# Nanobody replacements against a bacterial Fido domain

The target is a Fido domain-containing protein from Bacteria, and the binder is a nanobody.

Target sequence: MMRYLTVEEVILIHEYVLQLYGGVPGIRSIALLESAVHRPVTSFGGSDLYLSVFDKSASLIHAIIKNHPFVDGNKRTAIVSGIVFLRMNKYKLVVSEKRLIKLALDIADSEISLDDLSEFLKSYSVFK

Starting nanobody sequence: EVQLVESGGGLVQAGGSLRLSCVASGITFGNFPLAWYRQPPGNERDWVATIADDEPEYADSVKGRFTVSRDNAKNTLYLQMNSLEPEDTATYYCWDNRNRIWGQGTLVTVSS

Every structure and every binding outcome below comes from computation; none has been measured in a laboratory.

## 1. F32I, P33M and R98Y

The starting design is the first incumbent. In its CDR1, F32 packs against the target's S123 and Y124, and P33 against the target's V94, Y124 and V126. R98, in CDR3, only grazes S123. What happens when a mutant carries F32I, P33M and R98Y together?

Result: the mutant is inferior by the score, and the incumbent stays. No trustworthy pose emerges, so the new contacts cannot be read. I32 lacks the aromatic ring of F32, which may weaken the packing on Y124, but three replacements arrive at once and none can be singled out.

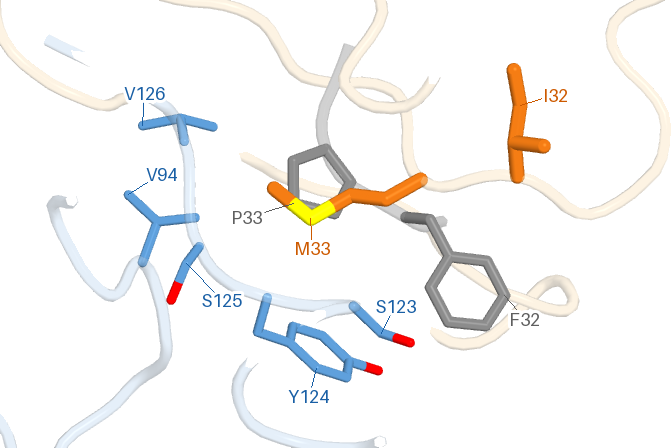
Close-up of F32I and P33M with the target's V94, S123, Y124, S125 and V126; old side chains are gray, new ones orange and target residues blue. These views use one predicted model apiece and draw its polar contacts as dashes; the text follows the consensus of the predictions, so the two can differ.

## 2. F32K, E57F and R100E

F32 still packs on the target's S123 and Y124. E57, in CDR2, forms salt bridges with the target's K92 and K128. R100, in CDR3, packs on the target's K122 and hydrogen-bonds to its backbone. How does a mutant with F32K, E57F and R100E compare?

Result: predicted binding is improved, and this mutant becomes the incumbent. K32 finds no lasting partner, F57 packs on the target's V94 and V95, and E100 forms a salt bridge with K122. Nearby, P33 now packs on S123 instead of V94 and V126, while W47 trades K128 for V94 and V126. A likely contributor is charge: E100 is opposite to K122, where R100 was alike. The three replacements are not separated.

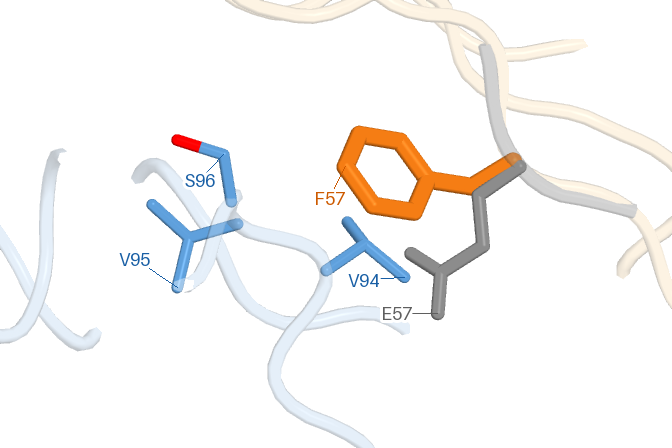
Close-up of E57F with the target's V94, V95 and S96, the old binder laid onto the new pose.

## 3. P56I, N97T and R98D

In the incumbent, N97 of CDR3 hydrogen-bonds to the backbone of the target's K122. Its neighbor R98 and the CDR2 residue P56 have no steady contact with the target. Do P56I, N97T and R98D help as a set?

Result: this mutant is inferior by the score, so the incumbent is kept. T97 packs on the target's S123 in place of the hydrogen bond, I56 still touches nothing steadily, and D98 lies close to the target's E119. Two negative charges near each other may cost something, though the set leaves the cause open.

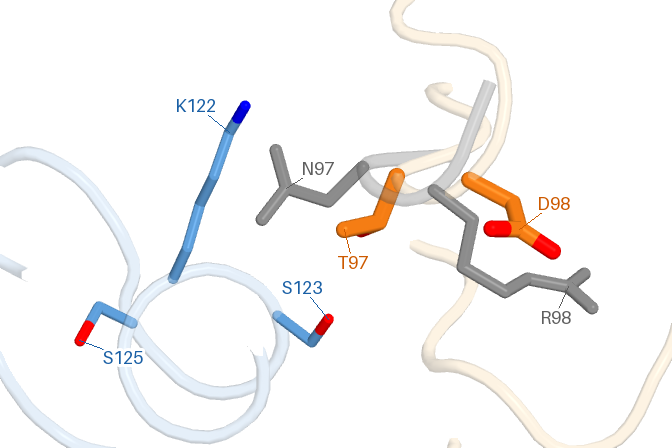
Close-up of N97T and R98D with the target's K122, S123 and S125.

## 4. D53V, E55H, Y58K and E100G

Three of these positions are in CDR2. D53 forms a salt bridge with the target's R99 and also hydrogen-bonds to and packs on Y124; E55 lightly touches S96; Y58 lightly touches K92. In CDR3, E100 holds its salt bridge with K122. What do D53V, E55H, Y58K and E100G do together?

Result: predicted binding is greatly reduced, and the incumbent stands. The model offers no dependable pose. V53 and G100 cannot form the salt bridges that D53 and E100 make with R99 and K122, which probably matters, but the shares of the four replacements are unknown.

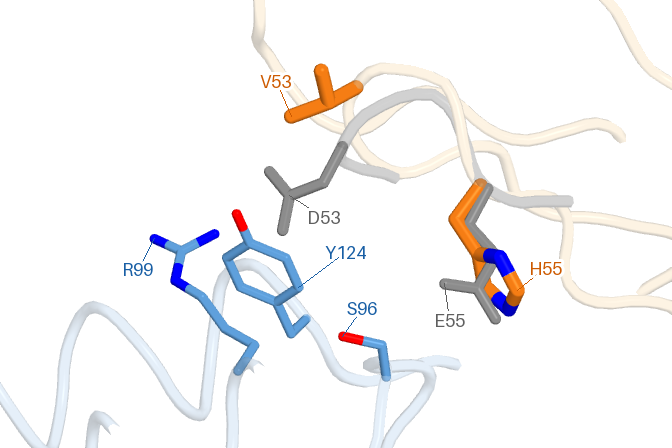
Close-up of D53V and E55H with the target's S96, R99 and Y124, the variant laid onto the earlier design's pose.

## 5. D53N and P56I

D53 again pairs with the target's R99 and contacts Y124, while P56 touches nothing steadily. D53N keeps a polar side chain of similar size but removes its charge; P56I puts a greasy side chain in place of proline. Is this mutant a match for the incumbent?

Result: it is far inferior by the score, and the incumbent remains. Again no reliable pose is found. Neutral N53 cannot form a salt bridge with R99, a plausible part of the loss, although P56I changes at the same time.

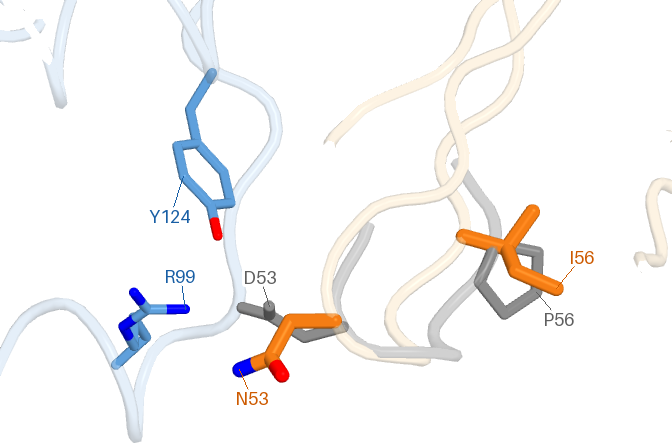
Close-up of D53N and P56I with the target's R99 and Y124, the variant laid onto the earlier design's pose.

## 6. N97T and R98D

This mutant takes two CDR3 replacements from problem 3 and leaves P56 alone. N97 hydrogen-bonds to the backbone of the target's K122, and R98 has no steady contact. Does the pair fare differently without P56I?

Result: the mutant is superior by the score and becomes the incumbent. T97 packs on the target's S123, and D98 makes no steady contact. Those contacts alone do not explain the gain. The comparison with problem 3 does isolate P56I, which is unfavorable in this setting.

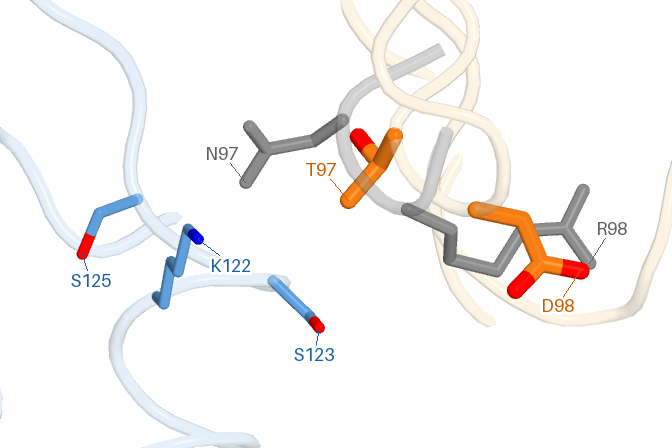
Close-up of N97T and R98D with the target's K122, S123 and S125.

## 7. P33A and F57E

P33 packs on the target's S123 and Y124, and F57 on the target's V94 and V95. P33A trims the first side chain, while F57E swaps an aromatic ring for a negative charge. How does the incumbent's interface take this?

Result: predicted binding is reduced by a wide margin, and the incumbent is retained. No pose can be trusted. A charged E57 suits the nonpolar V94 and V95 poorly, a likely reason, though P33A may share the blame.

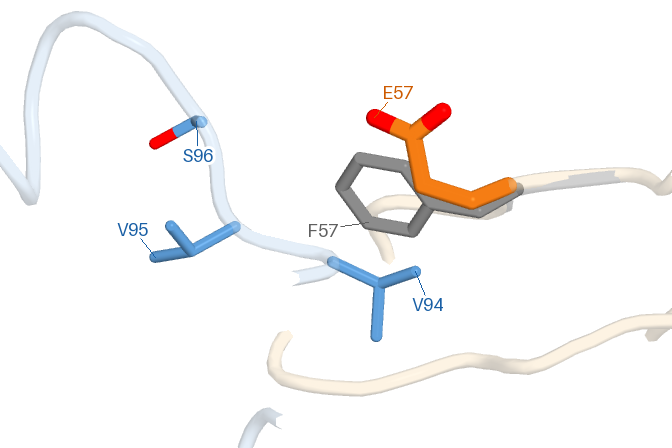
Close-up of F57E with the target's V94, V95 and S96, the variant laid onto the earlier design's pose.

## 8. K32Y, P33G, F57Y and T97N

K32 lightly touches the target's S123, P33 packs on S123 and Y124, F57 on V94 and V95, and T97 on S123. The mutant carries K32Y, P33G, F57Y and T97N. Does keeping an aromatic ring at 57 suffice when the other three also change?

Result: no; the mutant is far inferior by the score, and the incumbent stays in place. The prediction yields no firm pose. G33 has no side chain to replace the packing of P33, which may contribute, but nothing here isolates one replacement from the rest.

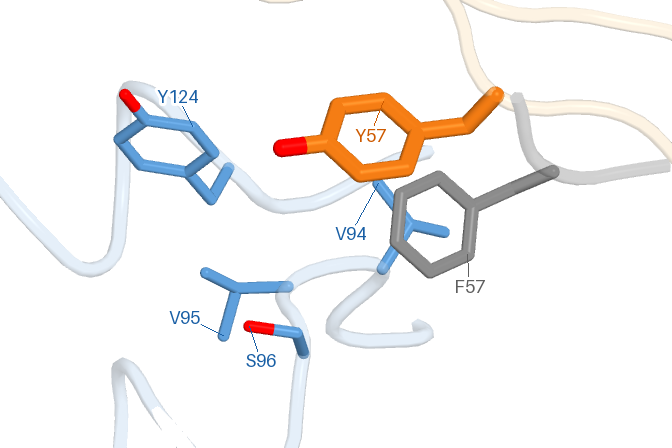
Close-up of F57Y with the target's V94, V95, S96 and Y124.

## 9. E55Q and E100Y

E55 makes only a light contact with the target's S96. E100 forms a salt bridge with the target's K122. E55Q and E100Y both remove a negative charge, the second in favor of a larger aromatic side chain. What is the effect?

Result: predicted binding is much reduced, and the incumbent holds. The modelled complex has no convincing pose. Y100 cannot supply the negative charge that pairs with K122, the likelier source of the loss, though E55Q is not ruled out.

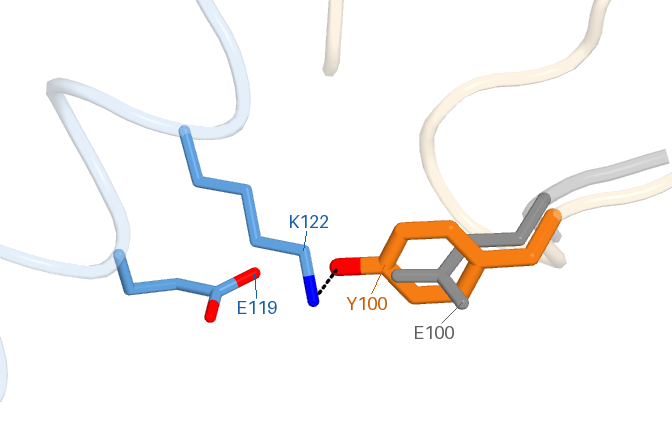
Close-up of E100Y with the target's E119 and K122.

## 10. E55Q and T97D

E55 again lightly touches the target's S96, and T97 packs on the target's S123. This mutant combines E55Q with T97D, so one negative charge leaves CDR2 and another enters CDR3. Does the exchange pay?

Result: by the score the mutant is far inferior, and the incumbent carries on. Its pose is too uncertain to interpret. D97 would sit directly beside D98, and such crowding of like charges may be unfavorable; the contacts themselves cannot confirm it.

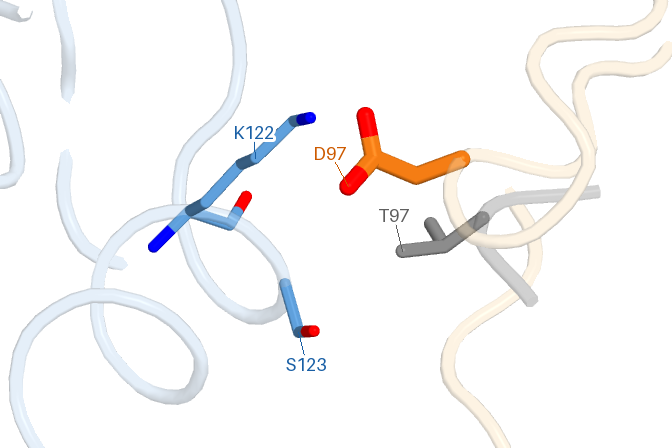
Close-up of T97D with the target's K122 and S123, the variant laid onto the earlier design's pose.

## 11. P33K, A52P and D53N

P33 packs on the target's S123 and Y124, A52 of CDR2 packs on Y124, and D53 contacts both R99 and Y124. What follows from P33K, A52P and D53N?

Result: predicted binding is far weaker, and the incumbent is unchanged. The pose shifts. K33 forms a salt bridge with the target's E119 and packs on K122 and S123; P52 packs on S123 and Y124; N53 keeps only a hydrogen bond to Y124. Elsewhere E55 gains a salt bridge with R99, Y37 packs on F127, T50 moves from V94 to V126, and T97 leaves S123. K33 beside the like-charged K122 may be a cost, but the contacts do not explain so large a drop.

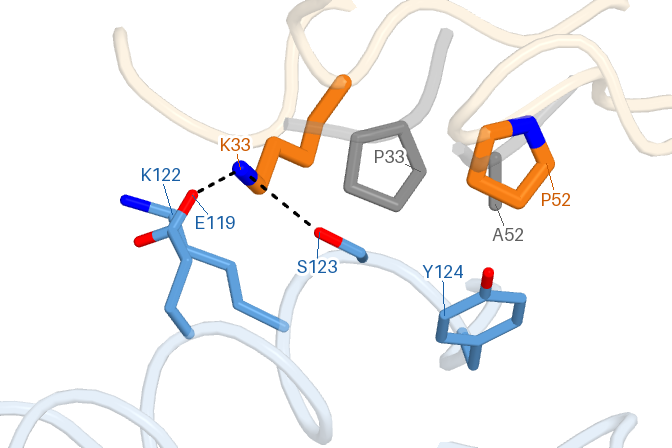
Close-up of P33K and A52P with the target's E119, K122, S123 and Y124, the old binder laid onto the new pose.

## 12. A52V and D53Q

A52 packs on the target's Y124; D53 has its salt bridge with R99 and its contacts with Y124. A52V enlarges a nonpolar side chain, and D53Q gives up a charge. Where does the balance fall?

Result: predicted binding is essentially unchanged, so the incumbent is kept. In a shifted pose, V52 packs on S123 and Y124, while Q53 has no steady contact. E55 now forms the salt bridge with R99, F57 packs on Y124, and T97 moves from S123 to K122. P33 loses Y124, and T50 loses V94. E55 probably offsets the lost charge of D53.

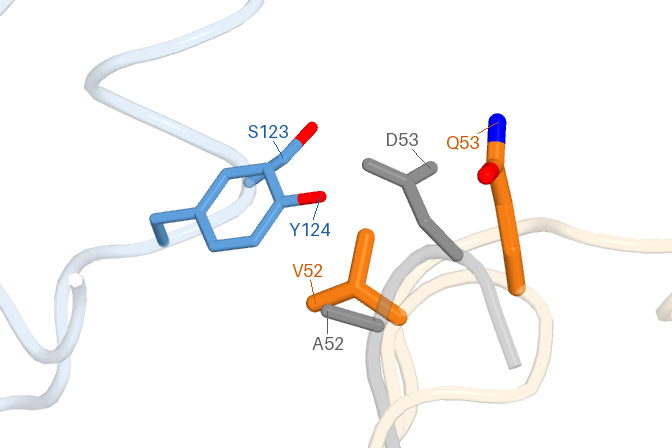
Close-up of A52V and D53Q with the target's S123 and Y124, the old binder laid onto the new pose.

## 13. E55D and F57E

In the incumbent, E55 lightly touches the target's S96, and F57 packs on V94 and V95. E55D shortens an acidic side chain; F57E replaces an aromatic one with an acid. Can CDR2 accommodate both?

Result: the mutant is inferior by a large margin, and the incumbent remains. No pose is well supported. As before, a charged side chain is a poor match for V94 and V95, although E55D is also present.

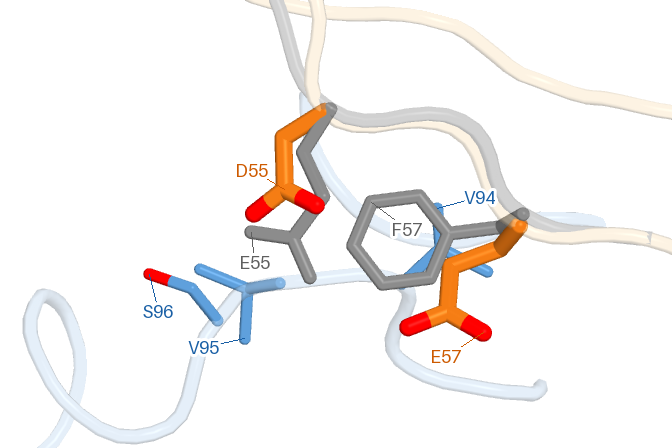
Close-up of E55D and F57E with the target's V94, V95 and S96, the variant laid onto the earlier design's pose.

## 14. K32Y, P33G, F57E and T97N

This set matches problem 8 except at 57, where E57 takes the place of Y57. K32 lightly touches the target's S123, P33 packs on S123 and Y124, F57 on V94 and V95, and T97 on S123. What becomes of K32Y, P33G, F57E and T97N?

Result: predicted binding is again greatly reduced, and the incumbent stays. This time a shifted pose can be read. Y32 packs on E119, G33 barely reaches S123, and N97 hydrogen-bonds to the backbone of K122. E57 packs on V94, V95 and Y124 and forms a salt bridge with R99, while D53 loses its own salt bridge and its hydrogen bond to Y124. The backbones of A52 and E55 gain hydrogen bonds to Y124, and T50 loses V94. One acid seems merely to replace another at R99, at the expense of an aromatic ring.

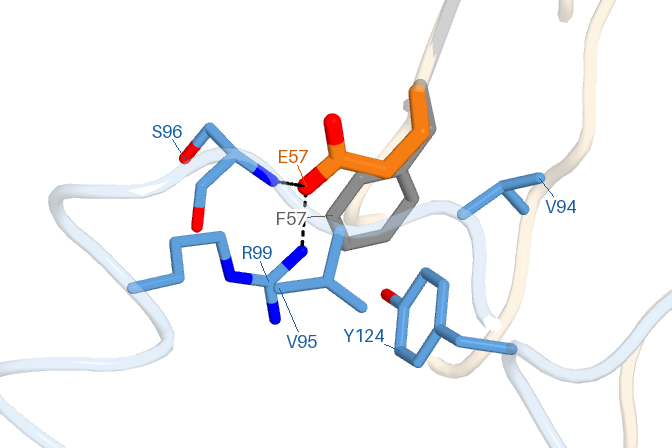
Close-up of F57E with the target's V94, V95, S96, R99 and Y124, the old binder laid onto the new pose.

## 15. E55D and T97Q

E55 has its light contact with the target's S96, and T97 packs on S123. E55D retains the charge, and T97Q brings a longer polar side chain. Is there anything to gain?

Result: the mutant is inferior by the score, and the incumbent is kept. D55 still only brushes S96. Q97 packs on K122 and hydrogen-bonds to its backbone, and D98 gains a hydrogen bond to S123. The added polar contacts do not explain the decline.

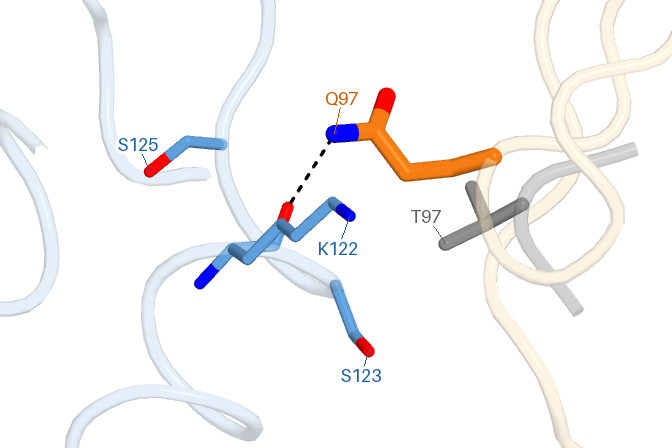
Close-up of T97Q with the target's K122, S123 and S125.

## 16. A52V, D53N, P56I and W95Y

A52 packs on the target's Y124, D53 bridges to R99 and contacts Y124, and neither P56 nor W95 of CDR3 has a steady contact. The mutant combines A52V, D53N, P56I and W95Y. How does it compare?

Result: predicted binding is improved, and this mutant becomes the incumbent. The pose shifts: V52 packs on S123 and Y124, N53 only grazes Y124, I56 stays without steady contact, and Y95 packs on F127. E55 gains a salt bridge with R99 and a hydrogen bond to Y124, and Y37 packs on F127. P33 loses Y124, T50 loses V94, and F57 loses V95. E55 probably compensates for the charge lost at 53, but the credit belongs to the set.

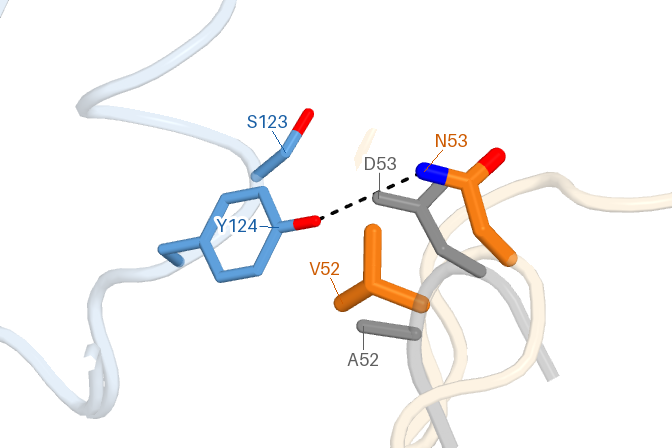
Close-up of A52V and D53N with the target's S123 and Y124, the old binder laid onto the new pose.

## The best design and what this target wants

The last mutant is the overall best, and its predicted binding is far superior to that of the starting design.

Final nanobody sequence: EVQLVESGGGLVQAGGSLRLSCVASGITFGNKPLAWYRQPPGNERDWVATIVNDEIFYADSVKGRFTVSRDNAKNTLYLQMNSLEPEDTATYYCYDTDNEIWGQGTLVTVSS

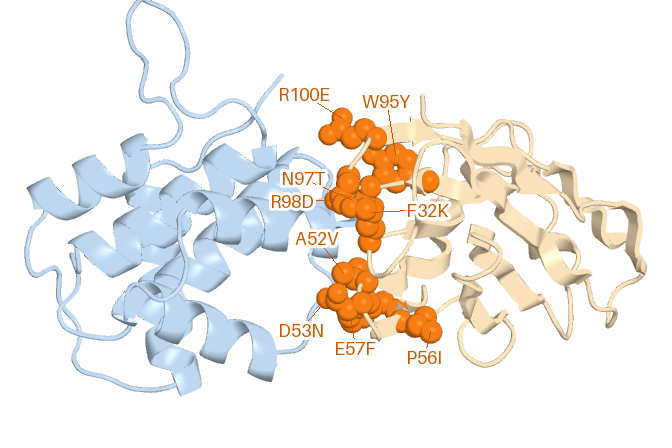
The whole final complex, with the target pale blue, the binder pale orange and the side chains that differ from the start shown as orange spheres.

The predictions favor matching the target's positive charges with acids. E100 pairs with K122, and both mutants that remove this acid fare far worse, though always alongside other replacements. R99 also appears to want an acidic partner: D53 serves first, E55 in the final design. Position 53 can therefore lose its charge when E55 takes over, but problem 11 shows that this exchange is not sufficient by itself. E55H, E55Q and E55D all occur only in losing mutants, so keeping E55 is the cautious choice.

Nonpolar surfaces call for nonpolar or aromatic side chains. F57 packs on V94 and Y124 in the final design, and W47 on V94 and V126. Every F57E mutant loses badly, but never as a single replacement. V52 suits S123 and Y124 in both mutants that carry it, one level and one improved. Y37, Y95 and W102 gather on F127; Y95 rests on a single combined trial.

P33 is best left alone: M, A, G and K all appear in losing sets. T97 is likewise favored over the N, D and Q tried in its place, again with companions. Positions 32 and 56 remain less certain. K32 has little contact, and P56I is unfavorable in one setting yet present in the best design. The main things to avoid are an acid at 57, loss of the acid at 100, and removal of the charge at 53 without another acid to meet R99.